The target is a bacterial plasmid stabilization system protein: MDYKIIWSPEALEDIDAIGEYIARDSAFYAESTVNKIYETPQSLIHFPKSGRVVPEIGDAAIRELYVFQYRLIYEIKGKEIYILTVIHGKRLLDKDQI

The starting design is an 82-residue minibinder: MNVKIKALRFKRQVGIDIAAAEYYKENGKNVDLEKYIEKGKKLLKEIEEDKDLSEEEREEQKKKAKEAIKELEKLLEEKNAQ

The site includes the target's strand residues Ile6, Trp7 and Tyr82, and a helical surface where Pro9 and Leu12 lie beside acidic Glu13, Asp16, Glu20 and Glu31. The binder meets it mainly with helix 1, helped by helix 2. All structures and outcomes here are computed by a prediction model, with nothing measured in an assay.

## Step 1: Leu8, Ala19 and Glu26

What happens when helix 1 takes p.Leu8Ile, p.Ala19Phe and p.Glu26Arg together? Leu8 grazes target Glu31, Ala19 brushes target Trp7, Pro9 and Leu12, and Glu26 rests on target Ile6 near the similarly charged Glu80.

The modelled interface deteriorates sharply. Ile8 makes no lasting contact, Phe19 lies against target residues Trp7 to Pro9 and Leu12, and Arg26 pairs with target Glu80 but approaches positive Lys4. Binder Arg12 loses target Glu31 and Val34. No single substitution can be blamed.

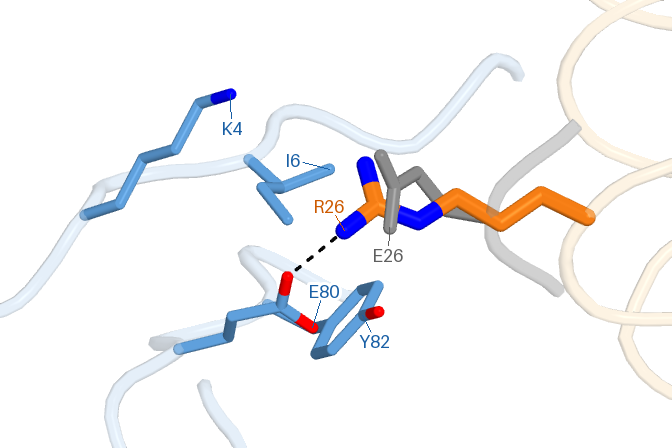
The p.Glu26Arg substitution, old side chain gray and new orange, with target Lys4, Ile6, Glu80 and Tyr82 in blue. Each close-up shows one of several predicted models, with close polar atoms joined by dashes; a bond that most other predictions lack is treated as absent in the text.

## Step 2: Leu8

Does p.Leu8Tyr suit a position where leucine only skims target Glu31?

Predicted binding is reduced. Tyr8 merely brushes target Asn35, while binder Arg12 loses target Glu31 and Val34, and binder Glu26 leaves target Ile6. The ring may disturb helix 1 while adding little itself.

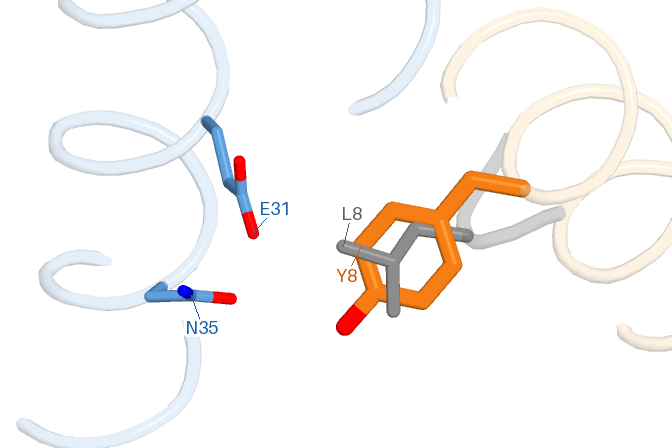
The p.Leu8Tyr substitution with target Glu31 and Asn35.

## Step 3: Gly15

What does p.Gly15Leu do in helix 1, where glycine is faintly in touch with target Leu12?

The modelled interface improves, and this becomes the parent sequence. Leu15 also only grazes target Leu12, though binder Lys39 gains a salt bridge to target Glu13. Direct contact explains little, so leucine may act by steadying the helix, which glycine tends to loosen.

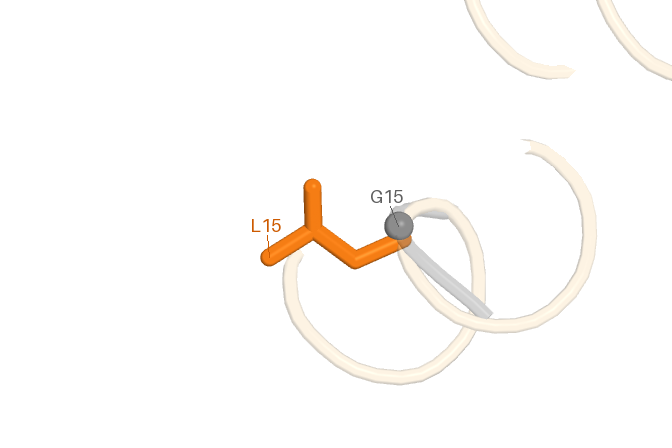
The p.Gly15Leu substitution, with no target residue near enough to draw.

## Step 4: Ala19

Binder Ala19 sits lightly against target Trp7, Pro9 and Leu12. How does p.Ala19Val compare?

Predicted binding is essentially unchanged, so alanine stays. Val19 settles against target Pro9 and Leu12, but binder Ile16 loses Pro9, among other shifts. Gains and losses may cancel.

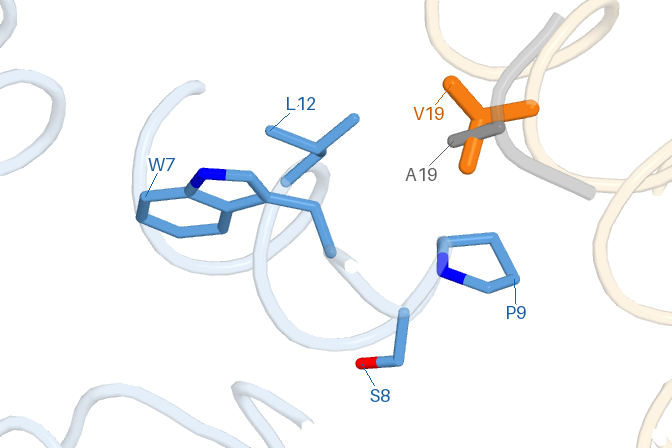
The p.Ala19Val substitution with target Trp7, Ser8, Pro9 and Leu12.

## Step 5: Leu15

With binder Leu15 just reaching target Leu12, what comes of the bulkier p.Leu15Trp?

It finishes about level in the prediction, and leucine is kept. Trp15 leans on target Leu12 and Tyr38, while binder Ile16 loses target Pro9 and binder Lys39 its salt bridge. The extra packing seems to be offset elsewhere.

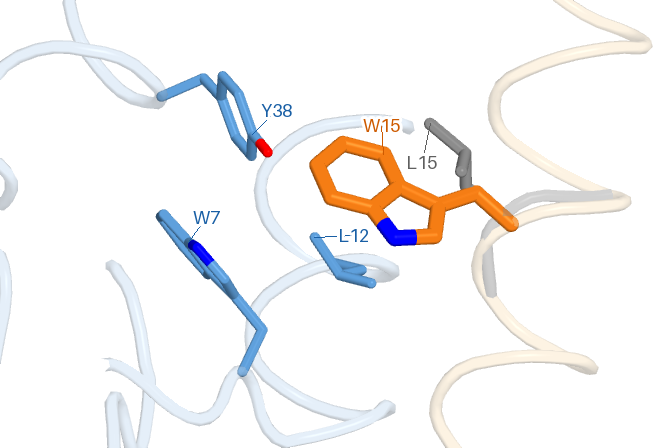
The p.Leu15Trp substitution with target Trp7, Leu12 and Tyr38.

## Step 6: Gln13

Gln13 of helix 1 makes only glancing contact with target Asp16. What follows from p.Gln13Arg?

Predicted binding is improved, and Arg13 joins the parent sequence. It lies along target Asp16 and forms salt bridges with both Asp16 and Glu20. These acids sit a helical turn apart, probably a good fit for a long side chain with a broad positive tip.

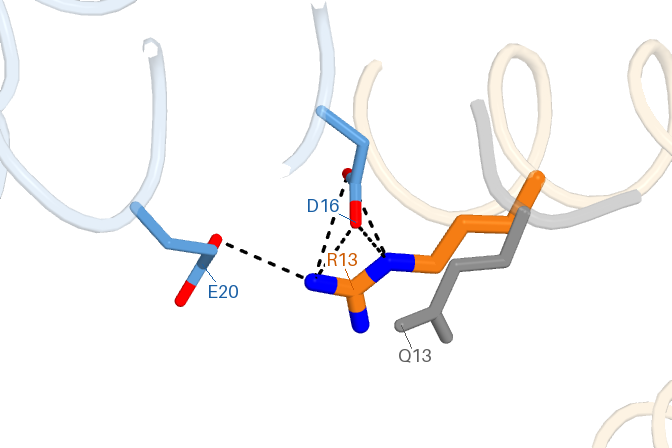
The p.Gln13Arg substitution with target Asp16 and Glu20.

## Step 7: Arg12, Glu26 and Tyr36

How do p.Arg12Lys, p.Glu26Ile and p.Tyr36Phe fare together? Arg12 bridges target Asp16 and Glu31 and touches Val34. Glu26 pairs with target Lys4 and rests on Ile6. Tyr36, in helix 2, covers target Pro9 and Glu13, hydrogen-bonding to the latter.

The variant comes out far behind in the prediction. Lys12 keeps target Glu31 and Val34 and hydrogen-bonds to Asn35, but drops Asp16. Ile26 touches target Ile6 and Tyr82 without a salt bridge, and Phe36 keeps its packing without the hydrogen bond. The lost polar links may matter, but their shares cannot be separated.

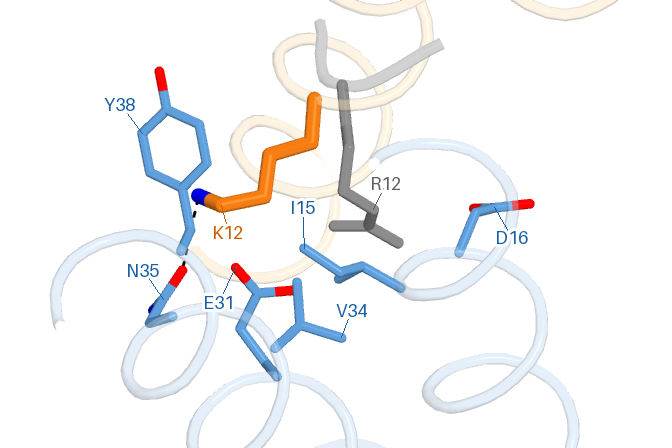
The p.Arg12Lys substitution with target Ile15, Asp16, Glu31, Val34, Asn35 and Tyr38.

## Step 8: Arg12

What does p.Arg12His do alone, replacing the binder arginine that spans target Asp16 and Glu31?

Predicted binding is greatly reduced. His12 nestles among target Leu12, Ile15, Asp16 and Tyr38, hydrogen-bonding to Tyr38 and the Leu12 backbone. Yet its salt bridges are gone, and binder Arg13 loses target Glu20. Histidine is shorter and mostly neutral, which suggests that arginine's reach and charge matter more here than snug packing.

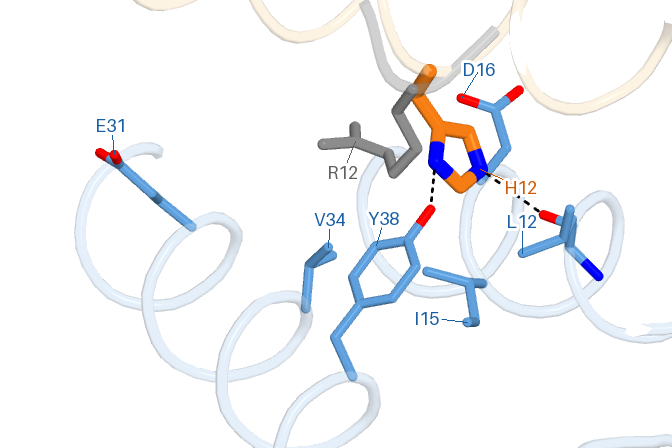
The p.Arg12His substitution with target Leu12, Ile15, Asp16, Glu31, Val34 and Tyr38.

## Step 9: Tyr36

Binder Tyr36 rests on target Pro9 and hydrogen-bonds to Glu13. What is the effect of p.Tyr36Trp?

The modelled interface deteriorates severely, and the binder can no longer be placed reliably. With no trustworthy contacts to read, one can only guess that the larger ring fits poorly or that the hydroxyl is missed.

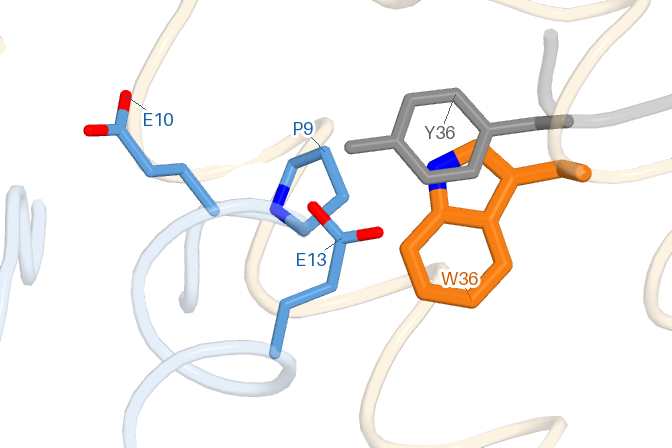
The p.Tyr36Trp variant laid onto the earlier design's pose, with target Pro9, Glu10 and Glu13.

## Step 10: Lys4, Ile5 and Asn27

What do p.Lys4Arg, p.Ile5Ala and p.Asn27Arg do to helix 1? Binder Lys4 has no regular partner, Ile5 touches target Ala27 and Glu31, and Asn27 lies against target Tyr82.

The combination comes out ahead in the prediction and becomes the parent sequence. Arg4 pairs with target Glu31, Ala5 falls out of contact, and Arg27 keeps target Tyr82 while bridging to Glu75, despite positive Lys77 nearby. Binder Arg12 trades target Glu31 and Val34 for Glu20. Better charge pairing is a plausible cause, though the credit belongs to the set.

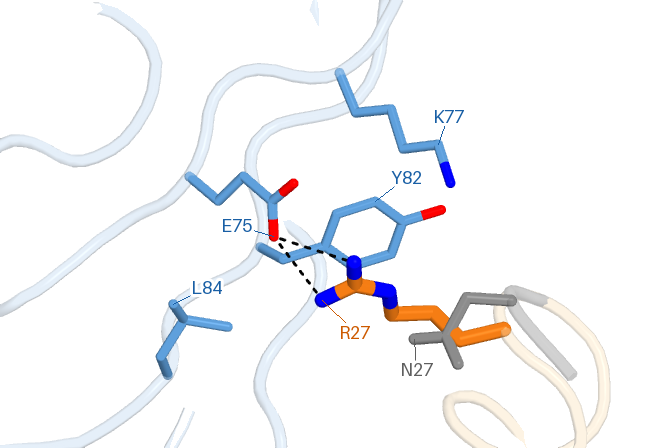
The p.Asn27Arg substitution with target Glu75, Lys77, Tyr82 and Leu84.

## Step 11: Tyr23

Tyr23 of helix 1 lies across target Ile6, Trp7, Ser8, Pro9 and Tyr82. Where does p.Tyr23Glu lead?

Predicted binding is drastically reduced, and no dependable binding position emerges. A smaller, charged side chain presumably cannot replace an aromatic ring on this largely nonpolar patch.

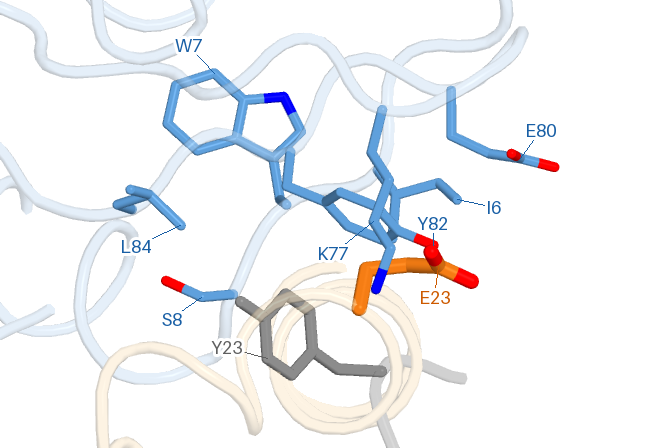
The p.Tyr23Glu variant laid onto the earlier design's pose, with target residues including Ile6, Trp7, Ser8 and Tyr82.

## Step 12: Arg9

Binder Arg9 forms a salt bridge with target Glu20. How does p.Arg9His perform?

It falls behind in the prediction. His9 hardly reaches target Glu20, and binder Arg13 also loses its hold on target Asp16 and Glu20. The neighbouring arginines appear to work as a group.

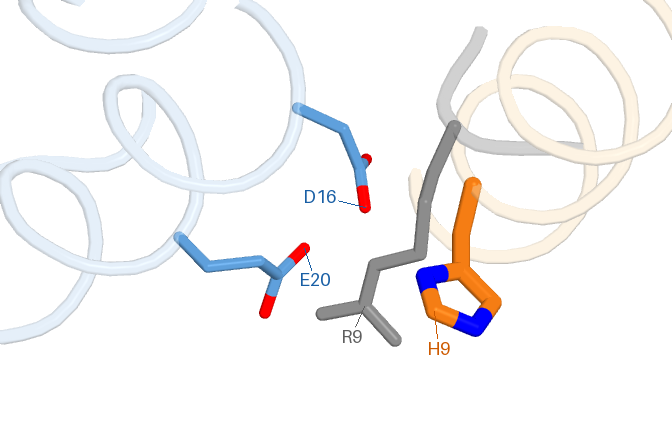
The p.Arg9His substitution with target Asp16 and Glu20.

## Step 13: Lys35

What happens when p.Lys35Pro puts proline into helix 2, replacing a lysine paired with target Glu13?

The modelled interface holds roughly steady, and lysine stays. Pro35 has no persistent target contact, and proline usually strains a helix. Perhaps binder Tyr36 and Lys39 already satisfy target Glu13.

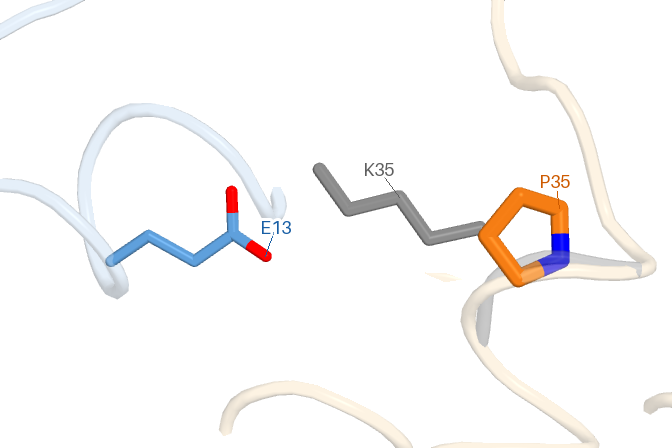
The p.Lys35Pro substitution with target Glu13.

## Step 14: Glu26

Binder Glu26 rests on target Ile6, between an attractive Lys4 and a repulsive Glu80. What does removing its charge with p.Glu26Gln do?

Predicted binding is about the same, and the parent sequence stands. Gln26 retains target Ile6 while shedding both charge interactions, which may have roughly balanced each other.

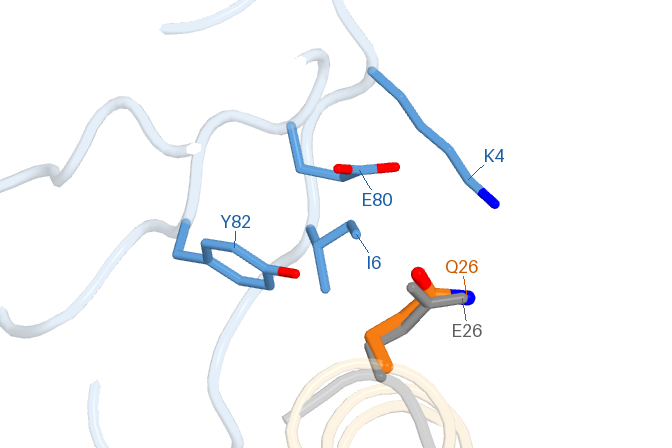
The p.Glu26Gln substitution with target Lys4, Ile6, Glu80 and Tyr82.

## Step 15: Arg4

Binder Arg4 pairs with target Glu31. What results when p.Arg4Lys restores the original residue?

The prediction hardly separates the two, and arginine remains. Lys4 finds no stable partner, so this salt bridge seems dispensable. The gain in step 10 therefore probably owes more to binder Ala5, Arg27 or both.

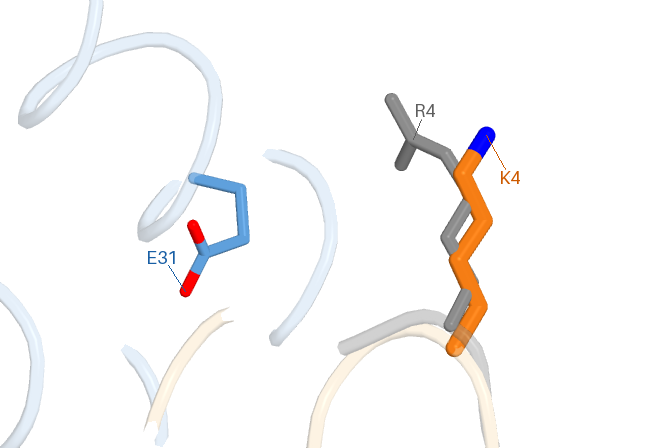
The p.Arg4Lys substitution with target Glu31.

## Step 16: Ala19

How does polar p.Ala19Gln behave where alanine brushes target Trp7, Pro9 and Leu12?

The modelled interface deteriorates. Gln19 touches target Leu12 and hydrogen-bonds to the Trp7 backbone, but binder Arg13 loses target Asp16 and Glu20. Since compact valine is tolerated, the longer polar side chain may be nudging helix 1 out of position.

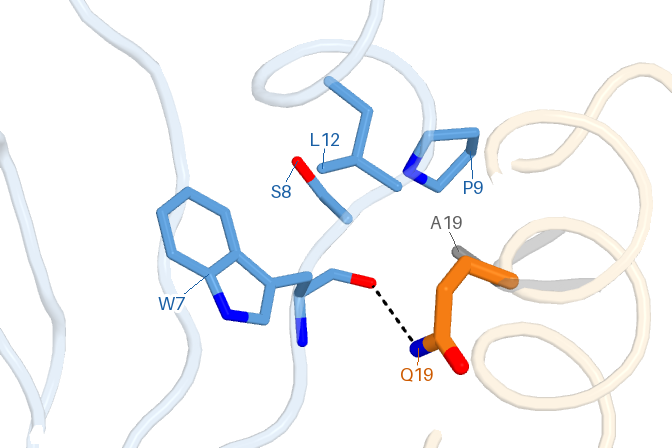
The p.Ala19Gln substitution with target Trp7, Ser8, Pro9 and Leu12.

## Step 17: Ile16

Ile16, midway along helix 1, sits against target Pro9, Leu12 and Glu13. What does p.Ile16His bring?

The variant lands far behind in the prediction. His16 keeps target Leu12 and Glu13 and hydrogen-bonds to Asp16, but leaves Pro9. Binder Arg4 and Arg12 lose their salt bridges. The polar ring likely weakens a hydrophobic contact and competes for target Asp16.

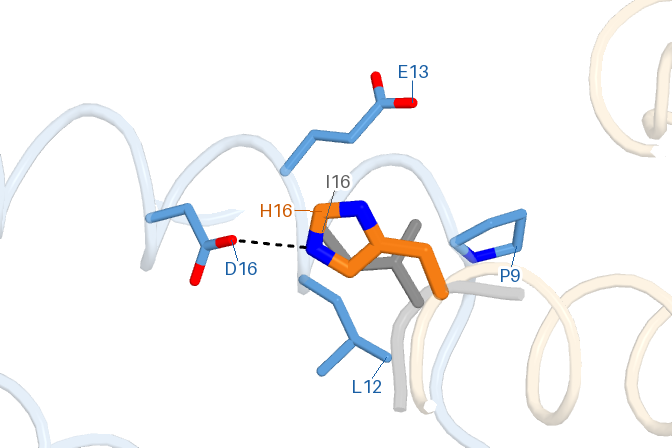
The p.Ile16His substitution with target Pro9, Leu12, Glu13 and Asp16.

## The resulting design

The best design is the parent sequence from step 10: MNVRAKALRFKRRVLIDIAAAEYYKERGKNVDLEKYIEKGKKLLKEIEEDKDLSEEEREEQKKKAKEAIKELEKLLEEKNAQ

It carries p.Lys4Arg, p.Ile5Ala, p.Gln13Arg, p.Gly15Leu and p.Asn27Arg. Its interface is confidently modelled, and predicted binding is greatly improved over the start.

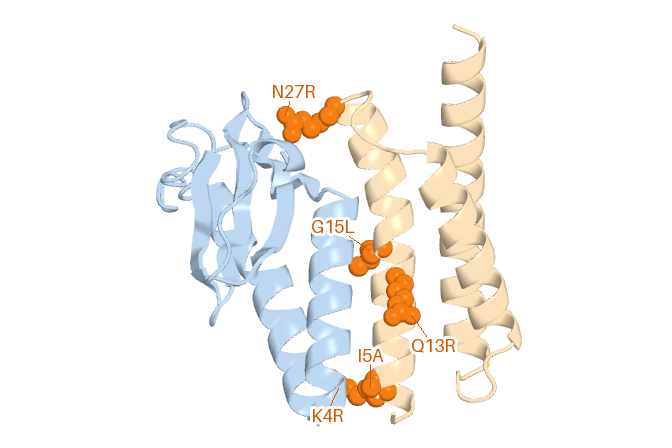
The whole final complex, target pale blue and binder pale orange, with side chains that differ from the start as orange spheres.

## What this target wants

The predictions favor arginines at binder positions 9, 12 and 13, facing target Asp16 and Glu20. Beside them, they favor nonpolar Ile16 against target Pro9 and Leu12, aromatic Tyr23 across the patch from target Ile6 to Pro9 and Tyr82, and Tyr36 at target Pro9 and Glu13. Binder position 15 does better with leucine than glycine, and position 19 suits a small nonpolar side chain. Binder Arg27, by target Glu75 and Tyr82, is supported only as part of a set, while the salt bridges from binder positions 4, 26 and 35 each look optional.

The predictions argue against histidine at binder positions 9, 12 or 16, tyrosine at 8, glutamine at 19, glutamate at 23 and tryptophan at 36. They also warn against added contacts that come at the expense of the arginines' hold on the target's acidic helix.